The target is an MPN domain-containing protein from Nitrospirota, possibly a single domain of it.

Target sequence: MLSSETVAAISKHAQDEYPAECCGIVTGMGSTQRVHRCRNQQDELHAQDPETHPRTSREAYDIDRNEMERIFSDAAAANENVVAFYHSHIDCGAYFSEMDREVQTVFGEPEFPSALHVVVAVYAGKVAAIKGFLWNGKKEDFIDMQVE

Starting minibinder sequence: GYAEKAFEEALALVRKKGLSVEDFLRAVSESPKHHAIVEYYTERIARSRSPREKRRLRKIMALKLLKHMYILIFRLLAAQRQ

Predicted structure:
Amino acid sequence: MLSSETVAAISKHAQDEYPAECCGIVTGMGSTQRVHRCRNQQDELHAQDPETHPRTSREAYDIDRNEMERIFSDAAAANENVVAFYHSHIDCGAYFSEMDREVQTVFGEPEFPSALHVVVAVYAGKVAAIKGFLWNGKKEDFIDMQVE
Amino acid sequence: GYAEKAFEEALALVRKKGLSVEDFLRAVSESPKHHAIVEYYTERIARSRSPREKRRLRKIMALKLLKHMYILIFRLLAAQRQ
Repeated sequence: MLSSETVAAISKHAQDEYPAECCGIVTGMGSTQRVHRCRNQQDELHAQDPETHPRTSREAYDIDRNEMERIFSDAAAANENVVAFYHSHIDCGAYFSEMDREVQTVFGEPEFPSALHVVVAVYAGKVAAIKGFLWNGKKEDFIDMQVE
Repeated sequence: GYAEKAFEEALALVRKKGLSVEDFLRAVSESPKHHAIVEYYTERIARSRSPREKRRLRKIMALKLLKHMYILIFRLLAAQRQ
């Protein structure tokens, strides 16, 4: 799963961005893991088009698709895979929401079935919980998974 | 429209990455998820009585199609490595 160093980096990112949701991608091969802190562009999207993007960074995240493309290209060049996606929740629990499901599965089909999805709950500026979720093809749903 | 601009952006990325446009177009045409997105939003747009709501739904459809097309491109890049 994720190394202690990776979990520490994700936790620091989540606390650094509070009270905005953080987001990012973990790539790796074997025991090697790299954390890519991504910019949460949700406030920009909300400001530009609040009808299409009604939520702010306090409630949602959005990774710029060019940043995502760059991370995936770097991983491919290094013979790494996408290990995990992560984001934080602000002043609420670490759960896999209906919005999180929608982001990861359009009409019940996962985009990244082998990647761990990590949710970091940050309460009052401090990490309160970290939970992982992984697609189970047999159940056709995400199940709880240990992060470390 | 919105979907056309999304498709142009995806094609630009395909060309930038040196991927086959024909392979990308085949991936799109064969994607059940791509077809499901189009079908779902086309139905909702047709049922909408408001021009404002139709415009909103077209924007949302285009964003979901763009996200999915990026995933198809990433899959083609991964297949090229193998």

All structures and outcomes here are computed, and none has been tested by experiment.

## Mutant 1

What happens when L13F, R56H and I71T enter the starting binder together? Predicted binding is weaker. The edits enlarge a side chain in helix 1 and replace a charged and a nonpolar one in helix 4. Neither design docks convincingly, so contacts offer no explanation. The starting sequence remains the template, the best design so far.

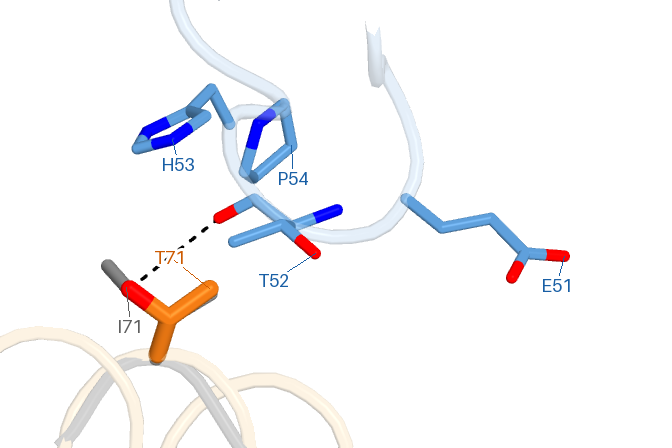
I71T near target Glu51 to Pro54, with the old binder laid onto the new pose, the old side chain gray, the new one orange and target residues blue. Dashes in these pictures mark polar contacts in a single prediction; the description keeps to bonds found in a majority of the models.

## Mutant 2

How does Y40F, in helix 3, fare? Predicted binding is essentially unchanged. With or without this hydroxyl the binder's placement is uncertain, and the template keeps Tyr40.

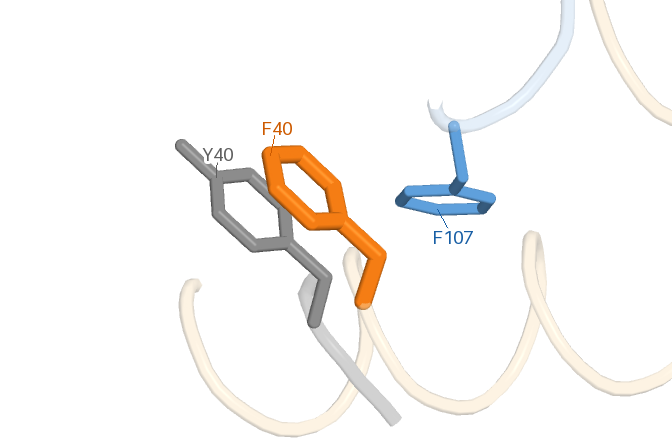
Y40F beside target Phe107.

## Mutant 3

What about Y41F, one position along? It is predicted to boost binding greatly. The binder now docks convincingly, with Phe41 against Phe107 in a target loop. Removing the hydroxyl may let the ring settle into nonpolar surroundings without burying a polar group. This mutant becomes the template.

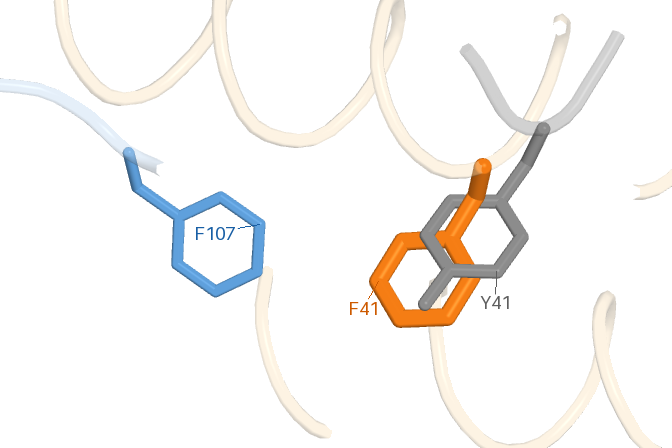
Y41F beside target Phe107.

## Mutant 4

How does helix 3 respond to A36K? The edit is computed to be unfavorable. Like the alanine, Lys36 touches target Phe107, but binder Lys33 loses its hydrogen bond to that residue's backbone. Binder Tyr40 and Lys64 also leave target Val106 and Phe107, respectively, while binder Arg81 gains contact with target Ala77. The long, charged side chain may crowd this loop. Ala36 stays.

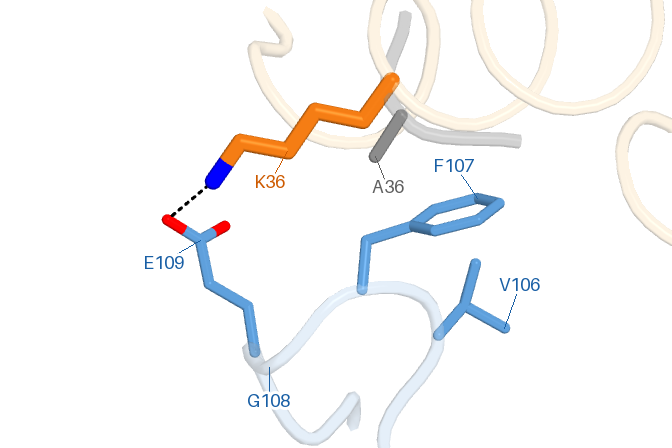
A36K with target Val106, Phe107, Gly108 and Glu109.

## Mutant 5

What do Y40I, K64V and I71R do in combination? Predicted binding is far weaker, and no reliable pose remains. In the template, Tyr40 of helix 3 rests on target Val106 and Phe107. From helix 4, Lys64 touches target Phe107, and Ile71 meets target Phe72, Glu111 and Phe112. Losing a ring, shortening a side chain or placing charge among aromatics could each hurt, but their effects cannot be separated. None is kept.

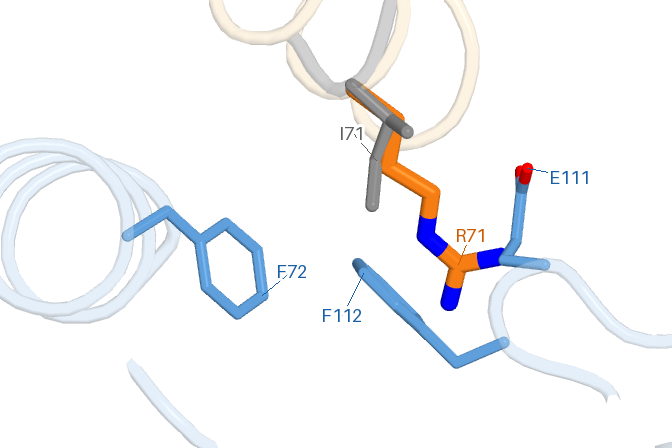
I71R near target Phe72, Glu111 and Phe112, with the mutant laid onto the template's pose.

## Mutant 6

Does I60L, in helix 4, make a difference? It is predicted to diminish binding. Ile60 only grazes target Thr52, whereas leucine sits firmly against it. However, binder Lys33 loses its hold on target Glu111 and the Phe107 backbone, and binder Ile37 leaves Phe107. The local gain seems to cost more elsewhere, so Ile60 stays.

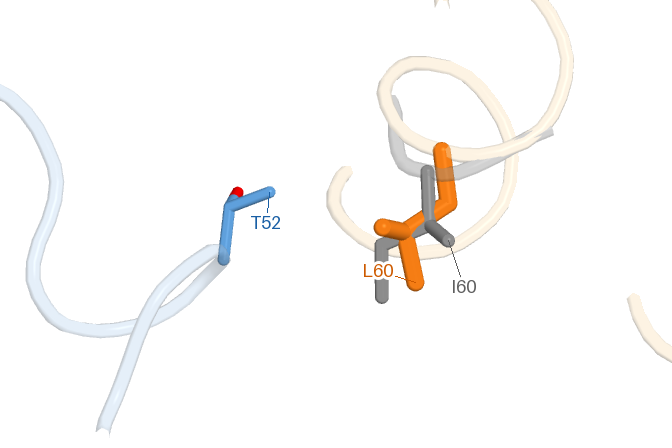
I60L beside target Thr52.

## Mutant 7

What is the effect of K64L alone? It is computed to be strongly unfavorable. The template's Lys64 lies against target Phe107, but with leucine the binder has no dependable placement. Lysine's flexible chain can line an aromatic ring while keeping its charge exposed, which a shorter, branched side chain may not reproduce. The edit is dropped.

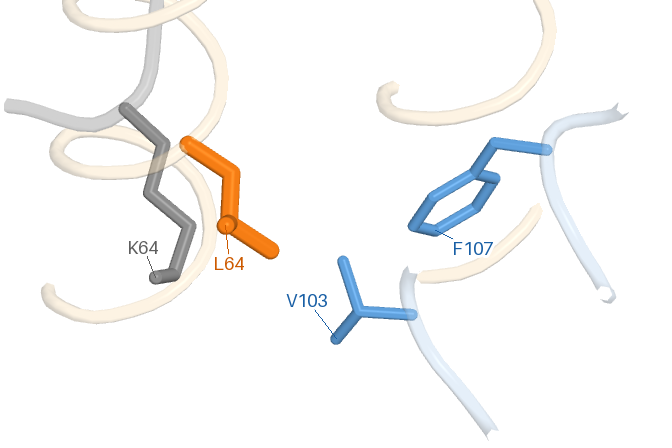
K64L with target Val103 and Phe107.

## Mutant 8

How does R56W, also in helix 4, turn out? Predicted binding is much weaker. Arg56 lies along target Glu51 and Thr52, while the tryptophan mutant fails to dock convincingly. This polar, acidic loop plausibly suits a flexible positive side chain better than a rigid double ring. The template keeps Arg56.

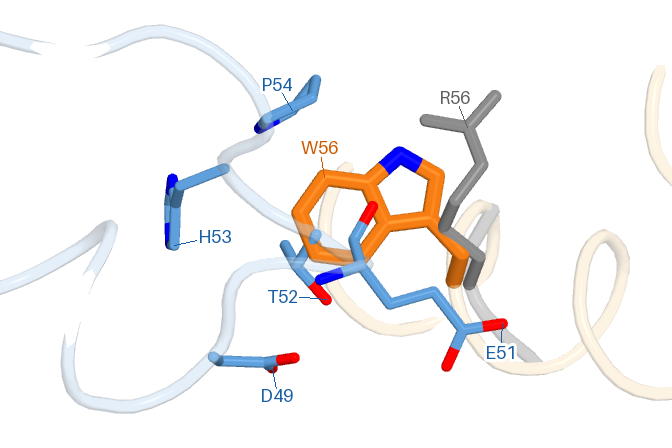
R56W near target Asp49 and Glu51 to Pro54, with the mutant laid onto the template's pose.

## Mutant 9

What follows from F74L in helix 4? The edit is predicted to diminish binding sharply. Binder Phe74 meets Phe72 on a target helix, and with leucine the whole pose becomes uncertain. Being nonpolar is apparently not enough, and the ring's broad, flat face may matter. Phe74 stays.

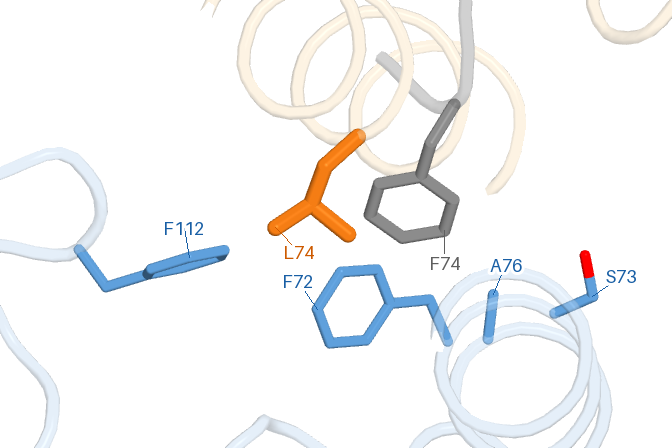
F74L with target Phe72, Ser73, Ala76 and Phe112.

## Mutant 10

And K64D? This edit is computed to be highly unfavorable, and no trustworthy pose survives. Aspartate is short and negative, a poor substitute for lysine against target Phe107. Since leucine also fares badly, the position probably benefits from lysine's reach, its positive charge or both. The template is unchanged.

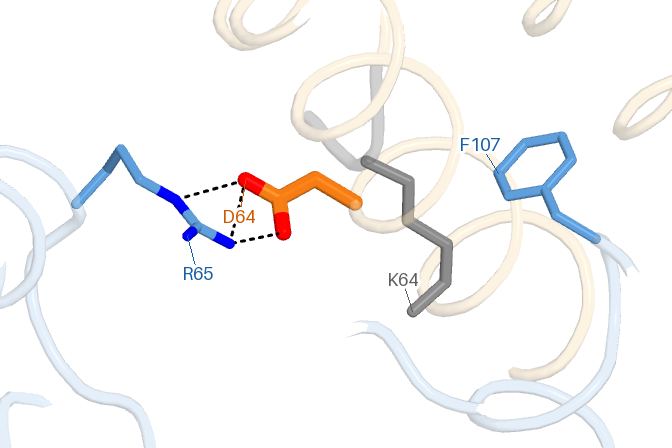
K64D with target Arg65 and Phe107.

## Mutant 11

What does A78L do near the end of helix 4? Predicted binding is stronger. Ala78 has no consistent partner, whereas leucine reaches target Phe72, Ala75 and Ala76, a nonpolar patch that plausibly suits it.

The binder also shifts. Its Lys17 meets target Glu69 and hydrogen-bonds to Ser73, and its Phe74 gains target Met68. In exchange, binder Lys33, Tyr40 and Phe41 give up contacts with the target's Val106–Phe107 loop. This mutant becomes the template.

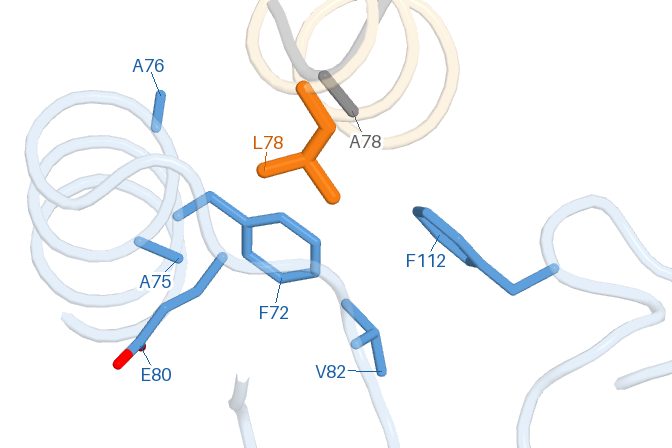
A78L near target Phe72, Ala75 and Ala76, with the old binder laid onto the new pose.

## Mutant 12

What comes of combining S29E, R75F and L78E? Together they are predicted to boost binding. Binder position 29, in helix 2, has no lasting target contact before or after. In helix 4, Phe75 keeps arginine's contacts with target Glu111 and Phe112, giving up the salt bridge to Glu111 but offering Phe112 an aromatic partner. Glu78 merely brushes target Ala76, leaving most of the patch that leucine covered.

The pose moves again. Binder Tyr40 regains target Val106, and binder Arg56 and Lys59 settle on target Thr52, while binder Leu13 and Lys17 lose contacts around target Glu69 and Ser73. This comparison cannot credit any single edit, and all three enter the template.

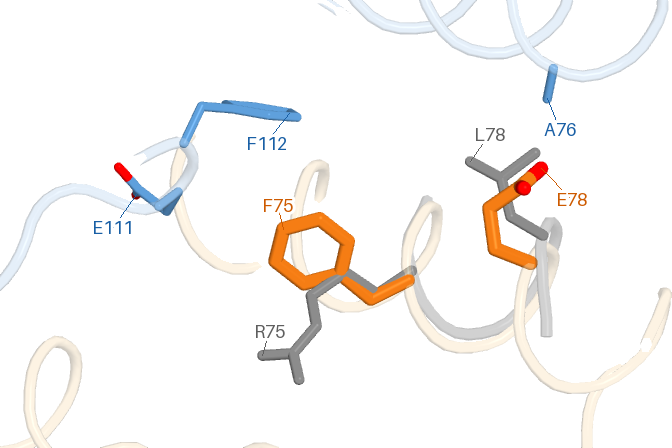
L78E and R75F near target Ala76, Glu111 and Phe112, with the old binder laid onto the new pose.

## Mutant 13

How does helix 4 take L66A? Predicted binding is far weaker, with no credible docking. Binder Leu66 rests against target Arg65, whose long side chain offers some nonpolar surface. Alanine is probably too small to provide that support. Leu66 stays.

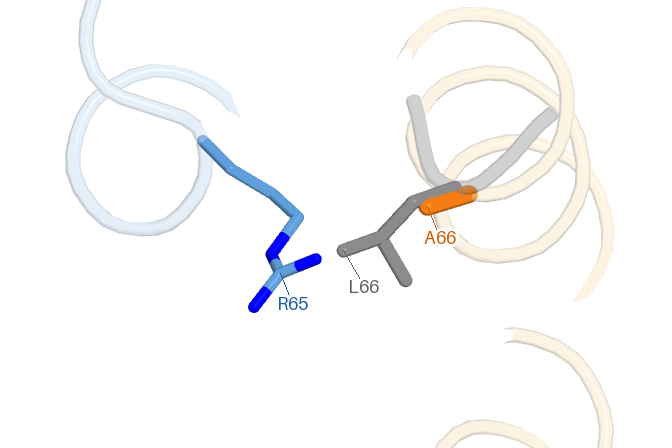
L66A beside target Arg65.

## Mutant 14

What happens with A36T, R56V and K67R together? The set is computed to be very unfavorable, and the pose becomes unreliable. In the template, Ala36 touches target Phe107, and Arg56 hydrogen-bonds to the backbone of target Glu51. Lys67, in helix 4, forms a salt bridge with target Asp62, hydrogen-bonds to the Ile63 backbone and lies against Met68.

Threonine adds bulk, valine cannot make arginine's hydrogen bond, and arginine keeps lysine's charge in a different shape. Any of these could be responsible, and none is carried forward.

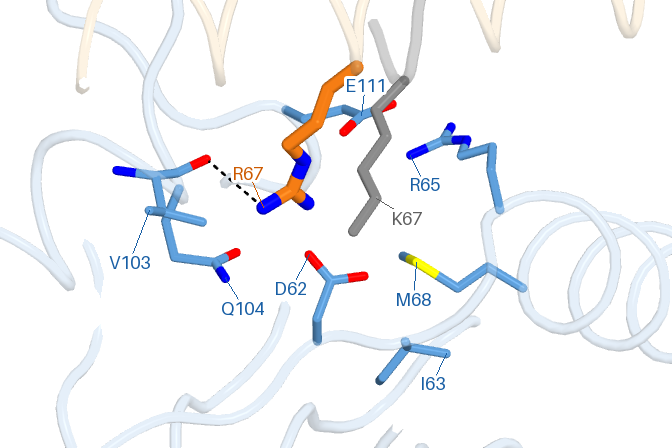
K67R among target residues including Asp62, Ile63 and Met68.

## Mutant 15

What if E78L returns leucine to the binder? It is predicted to diminish binding. Leucine presses more closely on target Ala76 than glutamate does, and binder Leu13 and Lys17 regain target Glu69 and Ser73. But binder Lys33 trades target Phe107 and Glu111 for Val106, which binder Tyr40 loses.

Leucine thus outperforms alanine in an earlier template yet trails glutamate in this one. Position 78 may act through the seating of the whole binder as well as through local packing. Glu78 stays.

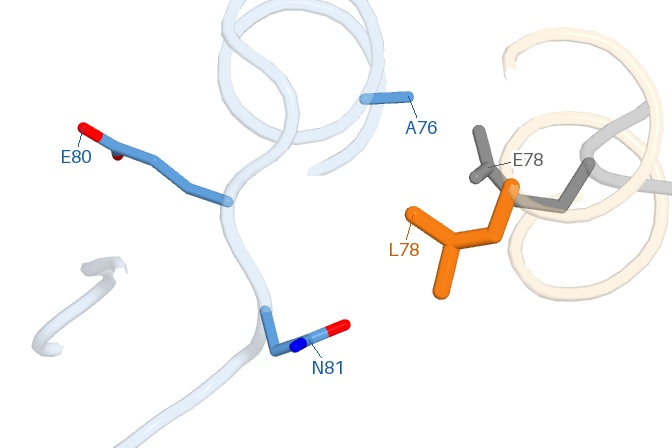
E78L with target Ala76, Glu80 and Asn81.

## Mutant 16

What does F74Y bring? Predicted binding is weaker. Binder Phe74 sits among target Phe72, Ala76 and Phe112. Tyrosine keeps the aromatic partners but exchanges Ala76 for Val82, hydrogen-bonding to its backbone.

Binder Leu13 and Lys17 again gain target Glu69 and Ser73, and Lys33 moves to target Val106. However, binder Lys33 and Ile37 leave target Phe107, and Lys33 also loses Glu111. Accommodating the hydroxyl may pull the binder off that loop. Phe74 stays.

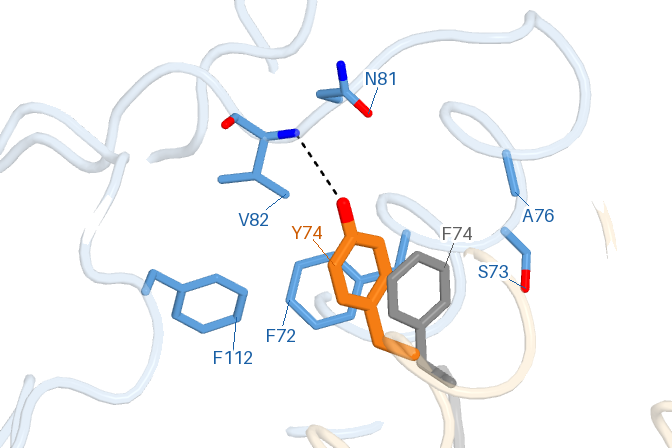
F74Y among target residues including Phe72, Ala76, Val82 and Phe112.

## What the target wants

The best design is mutant 12, which differs from the start by S29E, Y41F, R75F and A78E and has far stronger predicted binding.

Final sequence: GYAEKAFEEALALVRKKGLSVEDFLRAVEESPKHHAIVEYFTERIARSRSPREKRRLRKIMALKLLKHMYILIFFLLEAQRQ

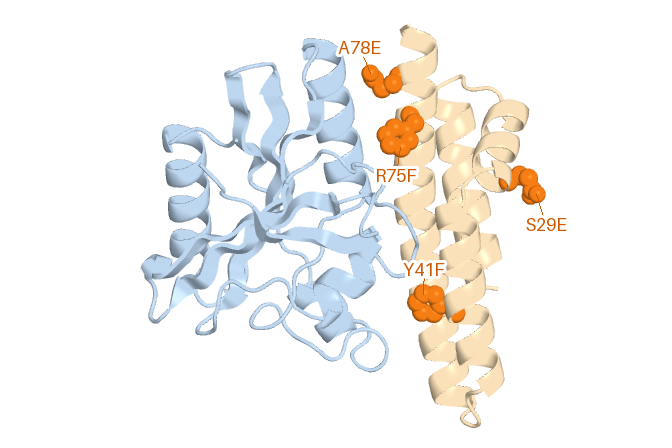
The final complex, with the target pale blue, the binder pale orange and side chains that differ from the start as orange spheres.

The predictions favor a binder that surrounds target Phe107, using small Ala36, nonpolar Ile37, aromatic Tyr40 and Phe41, and the long chains of Lys33 and Lys64. At the target's Phe72 and Phe112 patch, the binder presents nonpolar Ile71, Phe74 and Phe75, with phenylalanine preferred over leucine or tyrosine at 74.

Positive side chains suit the target's acidic residues. Binder Arg52 and Arg56 engage target Glu51, while binder Lys59, Lys67 and Lys17 pair with target Asp49, Asp62 and Glu69, respectively. Binder Leu66 and Tyr70 rest on target Arg65, and glutamate is favored over leucine at binder position 78 in the final design.

The predictions disfavor a hydroxyl on the ring at binder position 41 or 74, lysine at 36, tryptophan at 56, leucine at 60 and shorter side chains at 64 or 66. A new contact is no guarantee of stronger predicted binding, especially when it comes with a looser hold on the target's Phe107 loop.